# Sequence changes at the interface between a 72-residue minibinder and a nitroreductase

## The target surface under the binder

The target is a nitroreductase from Pseudonocardiaceae; the sequence used may be one domain of it. The surface covered by the binder has two characters. One part is the exposed edge of a β-sheet, which offers backbone groups for pairing. The other is a largely greasy helical surface, with charged and polar residues around it. The binder, a minibinder of 72 residues, lays three helices and a short C-terminal strand over this area.

Target sequence: MYRTVLEVVGTNDDEYVVVAGLGAGADWFRNIQARPPVEVIVGRCRFPAEHRVLGEDEAVAVIAGYEHRNRLAGPLVRFALGKLLGWRYDGSDLARRRMAIQLPLVGLRPRS

Starting binder sequence: MSKFEKFFKKQYKRLVLLMGGDENSENVAEKVARFYEEFKKDLKSDPDVDFEKLLDALANAPIPPSKKATIQ

In silico complex, binder last:
Amino acid sequence: MYRTVLEVVGTNDDEYVVVAGLGAGADWFRNIQARPPVEVIVGRCRFPAEHRVLGEDEAVAVIAGYEHRNRLAGPLVRFALGKLLGWRYDGSDLARRRMAIQLPLVGLRPRS
Amino acid sequence: MSKFEKFFKKQYKRLVLLMGGDENSENVAEKVARFYEEFKKDLKSDPDVDFEKLLDALANAPIPPSKKATIQ
Repeated sequence: MYRTVLEVVGTNDDEYVVVAGLGAGADWFRNIQARPPVEVIVGRCRFPAEHRVLGEDEAVAVIAGYEHRNRLAGPLVRFALGKLLGWRYDGSDLARRRMAIQLPLVGLRPRS
Repeated sequence: MSKFEKFFKKQYKRLVLLMGGDENSENVAEKVARFYEEFKKDLKSDPDVDFEKLLDALANAPIPPSKKATIQ
């Protein structure tokens, strides 16, 4: 019944990374923590998933990778991230780490 | 719709997906227009940025691939 569609900001092997863009209080983020496992659909694949919250260093790396893959639209991407965060995101290492602290990054992996 | 408008609308929808919002809301066109005007204001406030050159580059950039995850 409750369904949320999210941008995938990173992948690693069989793990998909999404962002709780409204912060730790986001409804979907609270829901998956209360009722694991969650059903996830990516493309044509539907699977029950385990979730984990990425640590700060790993989250920074994922965010940097997302910016790199979208670098041709860099100014627009940074502006959009600023709207999400509520402050000007300049793409510096410090800004990226501040984002990683403010917004949980969540890894979704098929349950084996 | 022009190439730039399609690109910009797509980037707005990706921002909505970062928030877990509804990318297909009935007011999306109005929200995209507001987002664009705020972006223009932000860029014009920076004297080191050539606004017209940046918009031209964005209009001609390849659209980066994106992927969605549905959680239910």

In the starting model, the binder's strand (K68 to Q72) pairs through its backbone with the target's T4, L6, E39 and I41, and the preceding K67 does the same with V8. Helix 1 crosses the target's L76, A80 and L84, while its R14 forms a salt bridge with E7 and hydrogen bonds to Y66 and N70. Helix 2 sets F35 and F39 against P75, L76, F79 and A80, flanked by salt bridges from E38 to K83 and from D42 to R88. Helix 3 adds L54 and L58 near P75 and A73.

Structures and outcomes here are all computed; no effect described below has been tested in an experiment. Each candidate is compared with the running best, which at first is the starting design.

## Helix 2 and the turn after helix 1

The first candidate carries F35N, in the middle of helix 2. As a variant of the running best, it is predicted to be a weaker binder of the target. F35 lies against the target's L76, F79 and A80; N35 keeps only F79 and adds a hydrogen bond to K83. Elsewhere, S66 gains a hydrogen bond to E7, but R14 loses its bond to Y66, L15 its contact with L84, and L18 its backbone bond with the target's G21. The likely reason is that a small polar amide replaces a large aromatic ring on a greasy surface. The starting design remains the running best.

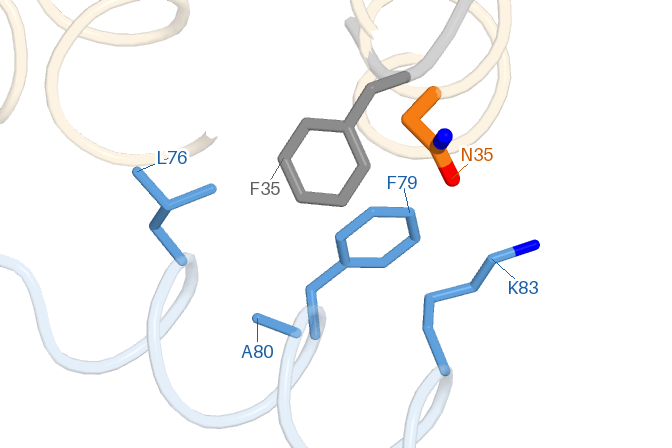
Close-up of F35N, with the old side chain gray, the new one orange and the target's L76, F79, A80 and K83 blue. Here and below, any dashes link polar atoms that lie close in one sampled model; the description keeps to bonds found in a majority of the models.

The next candidate combines G21D, in the binder's loop after helix 1, with L58I in helix 3. For binding to the target, the pair is predicted to be severely harmful. Before the changes, the binder's G21 only grazes the target's V5, and L58 rests on A73. Afterwards the model gives no trustworthy placement of the binder, so there are no new contacts to read. The aspartate brings charge and bulk to a glycine position, which may be part of the problem, but the two changes are not separated. The running best is unchanged.

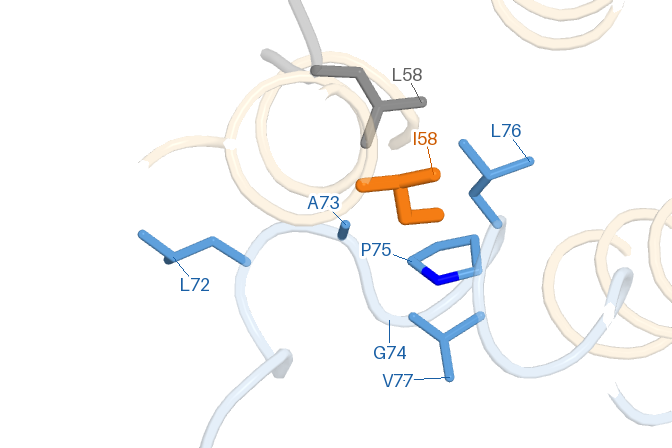
Close-up of L58I, laid onto the earlier design's pose, with the target's L72, A73, G74, P75, L76 and V77.

## The greasy face of helix 1

M19F alters a residue near the end of helix 1. This candidate is classed, by prediction, as affinity-reducing. M19 touches the target's L22 and L84; F19 keeps L84 and loses L22. Neighbors shift too: F7 leaves L76, L15 leaves L84, and L18 gives up its backbone bond with the target's G21. A plausible reading is that the bulky, rigid ring fits this spot less well than a flexible methionine. The candidate is set aside.

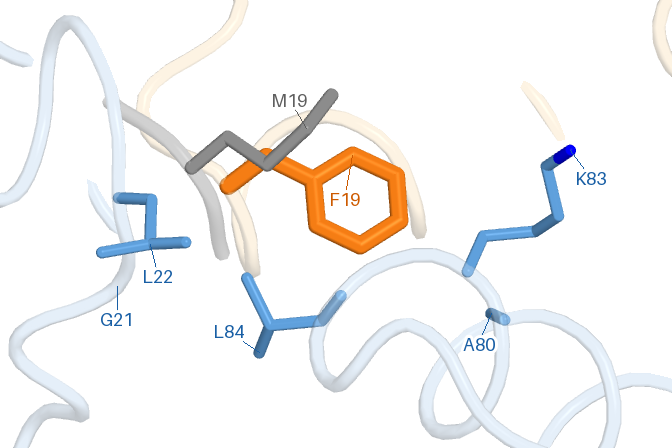
Close-up of M19F, with the target's G21, L22, A80, K83 and L84.

F8V sits near the start of helix 1. With this change on the binder, predicted binding is flat against the running best. F8 contacts a single target residue, L76, and V8 makes only a light touch there. The phenylalanine's larger surface probably contributes little at this place. The running best stays as it was.

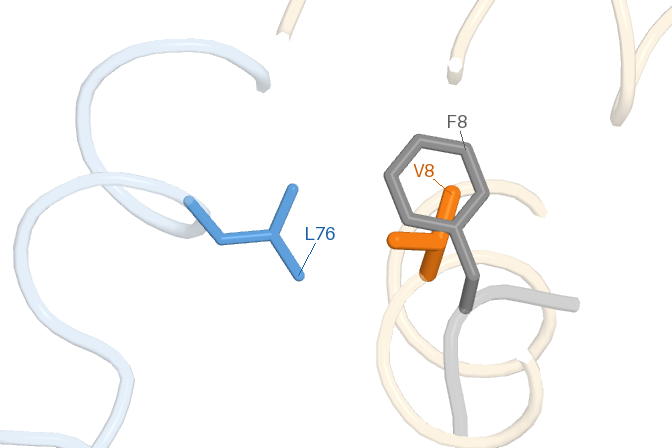
Close-up of F8V, with the target's L76.

L18M changes a residue in the stretch of helix 1 that faces the target's E7 and L84. Introduced into the binder, it gives a predicted affinity that is improved. M18 keeps both of those contacts, along with the backbone bond to the target's G21, and adds Y66 and L81. The cost is the backbone bond between the neighboring L17 and E7. The longer, more flexible side chain probably reaches more of the greasy surface. This candidate becomes the running best, so later changes are made on a binder with M18.

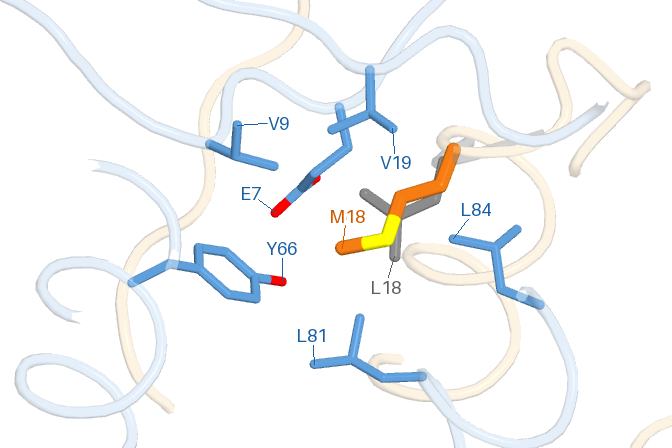
Close-up of L18M, with the target's E7, V9, V19, Y66, L81 and L84.

M19F is now tried beside M18. Taken on its own, the change appears, in the prediction, to disfavor binding strongly. F19 touches the target's G21 and L84, but contact with L22 is gone. R14 loses both its hydrogen bond to Y66 and its packing there, and L15 again leaves L84. As before, the aromatic ring seems a poor fit, with the disturbance spreading to its neighbors. The binder with M18 remains the running best.

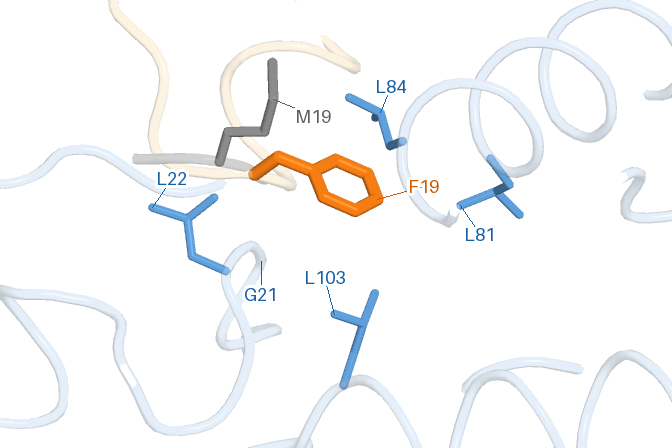
Close-up of M19F, with the target's G21, L22, L81, L84 and L103.

## The pairing strand and the outer side of helix 2

This candidate joins E38D, in helix 2, with A69L, in the binder's strand. As a variant of the running best, it is predicted to be an equally effective binder of the target. D38 retains both the contact with F79 and the salt bridge with K83. L69 keeps the backbone bond with L6 and gains a broad set of neighbors: V8, Y16, V18, V40, V42 and L108. The contacts do not explain why so much added greasy surface brings no predicted gain. Neither change is kept.

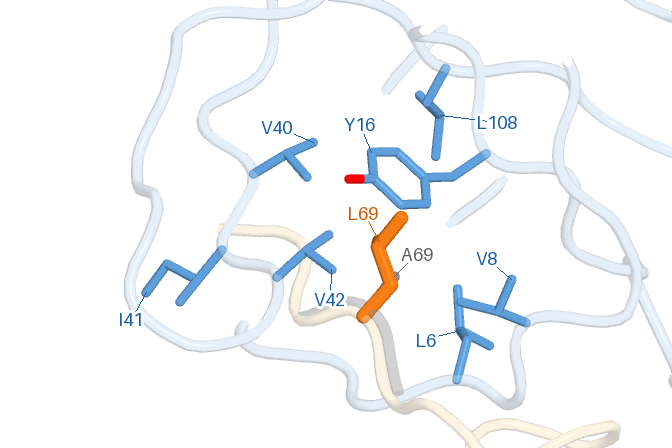
Close-up of A69L, with the target's L6, V8, Y16, V40, I41, V42 and L108.

Two helix 2 residues change together here, F39V and L43Q. For binding to the target, the pair is predicted to be severely harmful. F39 spans the target's P75, L76 and F79, whereas L43 just brushes P75. With both replaced, the modelled position of the binder is no longer reliable. Losing the large ring of F39 is the more obvious suspect, given how much it covers, but the trial cannot divide the effect between the two. The running best holds.

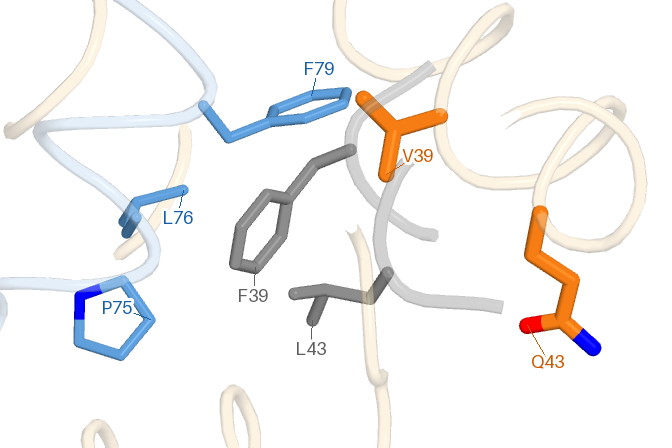
Close-up of F39V and L43Q, with the target's P75, L76 and F79.

## Position 18 again, and residues away from the contact

M18L, which restores the original leucine, is paired with K31R in helix 2. The model classes the candidate as affinity-reducing. L18 gives up the target's Y66 and L81 while keeping E7, L84 and the backbone bond with G21. L17 regains its backbone bond with E7, R14 loses its packing on Y66, and Q72 loses a hydrogen bond to E39. Residue 31 has no lasting target contact in either form. The shorter reach of leucine is a reasonable explanation, though K31R is not tested separately. M18 stays.

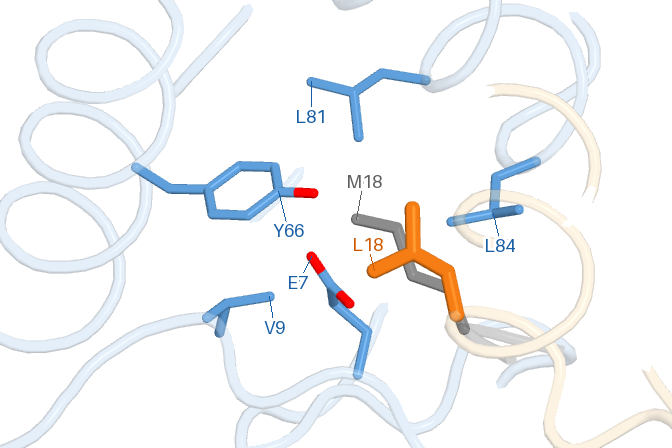
Close-up of M18L, with the target's E7, V9, Y66, L81 and L84.

I63L falls in the loop leading to the strand. With this change on the binder, predicted binding is flat against the running best. Neither isoleucine nor leucine makes a lasting contact with the target, and the two are alike in size and greasiness, so little difference would be expected. The running best is unchanged.

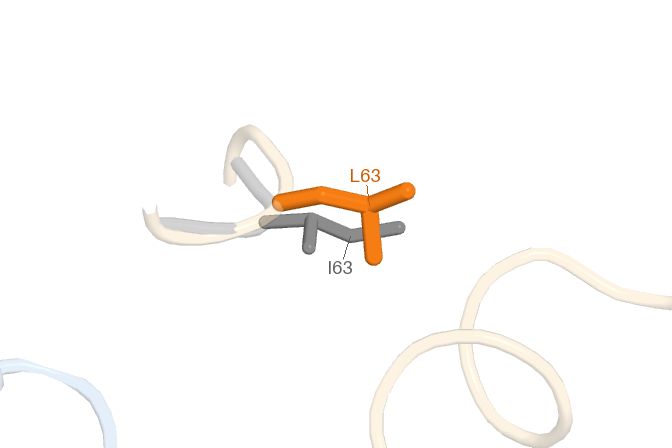
Close-up of I63L, with no target residue close enough to be drawn.

## Strand and rim, one change at a time

A69L now appears without E38D. Introduced into the binder, it gives a predicted affinity that is conserved. The backbone bond with L6 persists, and L69 again reaches V8, Y16, V18, V40, V42 and L108. The sheet surface evidently tolerates a greasy side chain here, but the contacts still do not show why the extra coverage goes unrewarded. A69 is retained.

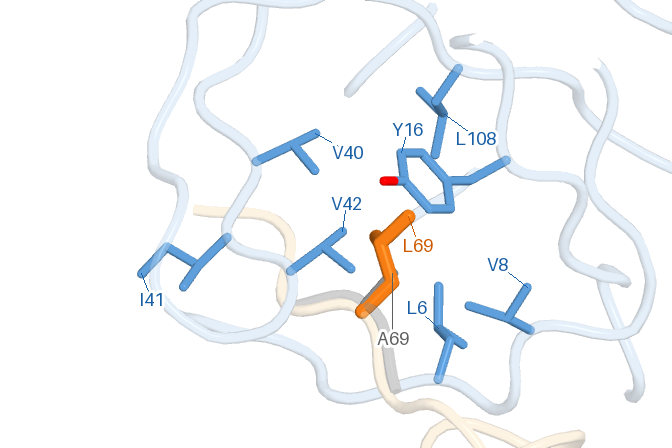
Close-up of A69L, with the target's L6, V8, Y16, V40, I41, V42 and L108.

Here M18L is coupled with T70V in the strand. Taken as a pair, the changes appear, in the prediction, to disfavor binding. L18 once more lacks the target's Y66 and L81, and R14 loses its packing on Y66. V70 keeps its backbone bond with I41 and its contact with R3, and adds packing on V5 and I41. F35 loses A80, and Q72 loses R3. The shorter leucine again offers a plausible reason, but T70V has not been tried alone. The running best keeps M18 and T70.

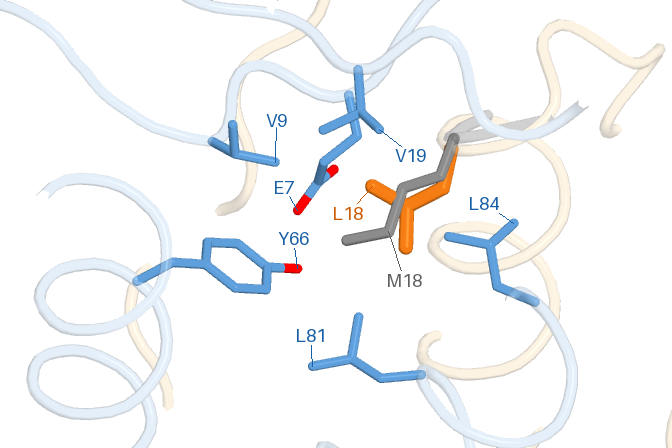
Close-up of M18L, with the target's E7, V9, V19, Y66, L81 and L84.

E38D is now the only change. As a variant of the running best, it is predicted to be an equally effective binder of the target. Both acids touch F79 and form the salt bridge with K83. Preserving the negative charge is probably what matters, with one carbon less in the side chain making little difference. E38 stays in place.

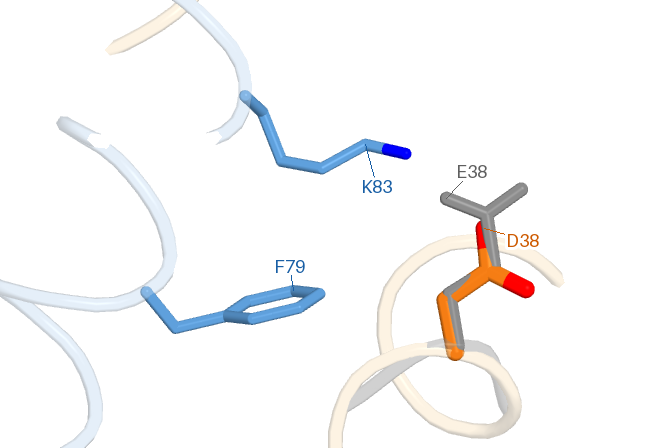
Close-up of E38D, with the target's F79 and K83.

A69K puts a long, charged side chain at the strand position. For binding to the target, it is predicted to be severely harmful. The backbone bond between A69 and L6 disappears, and K69 makes only glancing contact with T4, V5, V40 and I41. M18 also loses its backbone bond with the target's G21, and K67 its contact with V42. A positive charge is probably unwelcome beside so many greasy residues. The running best does not change.

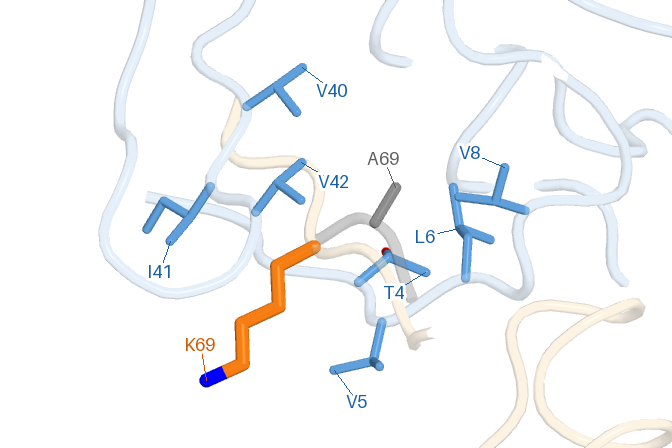
Close-up of A69K, with the target's T4, V5, L6, V8, V40, I41 and V42.

## The start and end of helix 1

F7V and F8V together trim two neighboring rings near the start of helix 1. The candidate is classed, by prediction, as affinity-enhancing. V7 loses the target's A73 and keeps only a faint touch on L76, while V8 still rests on L76. Q11 gains contact with V77 and A80, and A61 with L72. Smaller side chains may leave Q11 freer to settle against the target. F8V alone was neutral on the earlier background, which hints at a role for F7V or for the combination, but F7V has no trial of its own. This candidate becomes the running best.

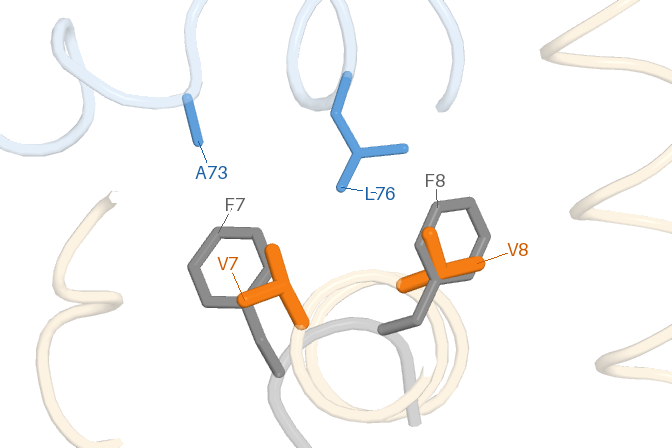
Close-up of F7V and F8V, with the target's A73 and L76.

M19F is placed on the new background. With this change on the binder, predicted binding is far down against the running best. M19 now has a backbone bond with the target's G25 as well as its contact with L84; F19 retains only L84. Q11 loses V77 and A80, and R14 its packing on Y66, although F35 gains K83. A rigid ring in place of a flexible chain remains the simplest explanation. M19 is kept.

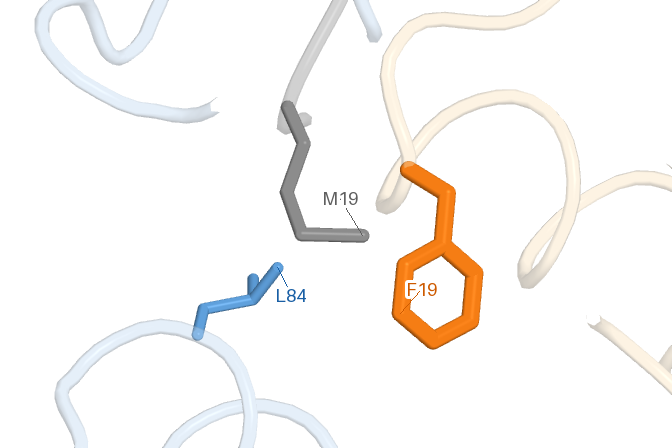
Close-up of M19F, with the target's L84.

The next candidate pairs M19F with A69L. Introduced into the binder, the two changes give a predicted affinity that is compromised. F19 touches L22 and L84 but lacks the backbone bond with G25. L69 keeps its bond with L6 and covers V8, Y16, V40, V42 and L108. R14 loses its packing on Y66, and K67 its contact with V42. The added greasy contacts of L69 do not appear to make up for the ring at position 19. The running best stands.

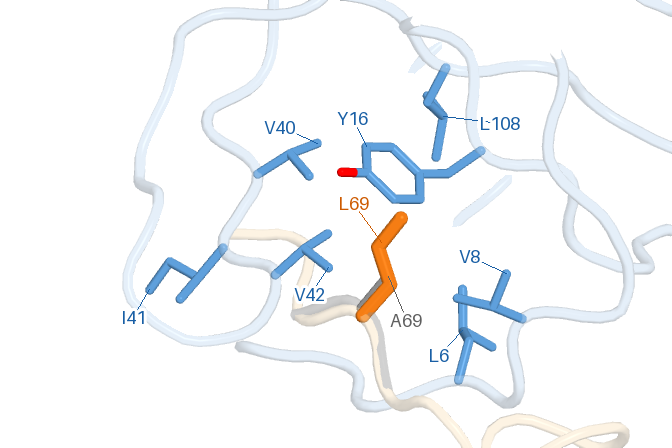
Close-up of A69L, with the target's L6, V8, Y16, V40, I41, V42 and L108.

## The resulting design and what this target wants

The overall best is the binder with V7, V8 and M18, predicted to bind better than the starting design.

Final binder sequence: MSKFEKVVKKQYKRLVLMMGGDENSENVAEKVARFYEEFKKDLKSDPDVDFEKLLDALANAPIPPSKKATIQ

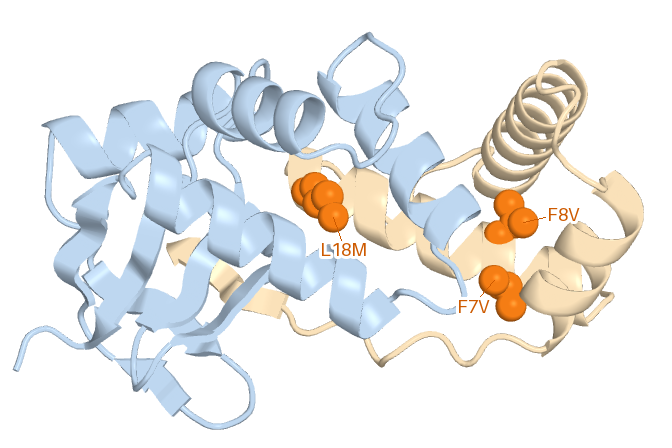
The whole final complex, target pale blue and binder pale orange, with the side chains that differ from the start as orange spheres.

The predictions favor a binder that meets both characters of this surface. On helix 1, position 18 wants a long, flexible, greasy side chain: methionine reaches the target's Y66 and L81, and both candidates that return to leucine are predicted to be weaker, though each carries a second change. Position 19 also favors methionine; phenylalanine there is predicted to be worse every time it appears. R14, which is never varied, joins E7, Y66 and N70, and several weaker candidates lose part of its contact with Y66.

Near the start of helix 1, large rings appear unnecessary. Valine at position 8 is neutral alone, and valines at 7 and 8 together are predicted to help, with the share of each unsettled.

On helix 2, position 35 favors a large aromatic side chain over a small polar one against L76, F79 and A80. F39 covers a similar patch and is probably worth keeping, but its only trial also changed L43. Position 38 needs an acid to pair with K83, and either length serves.

On the strand, backbone pairing with the target's sheet edge is the feature to protect. Position 69 accepts alanine or leucine, but lysine is predicted to be very damaging. Extra greasy contact there earns no predicted gain, a reminder that more contact is not always better. Charge at the binder's G21 is best treated with caution, since its one trial was shared with L58I.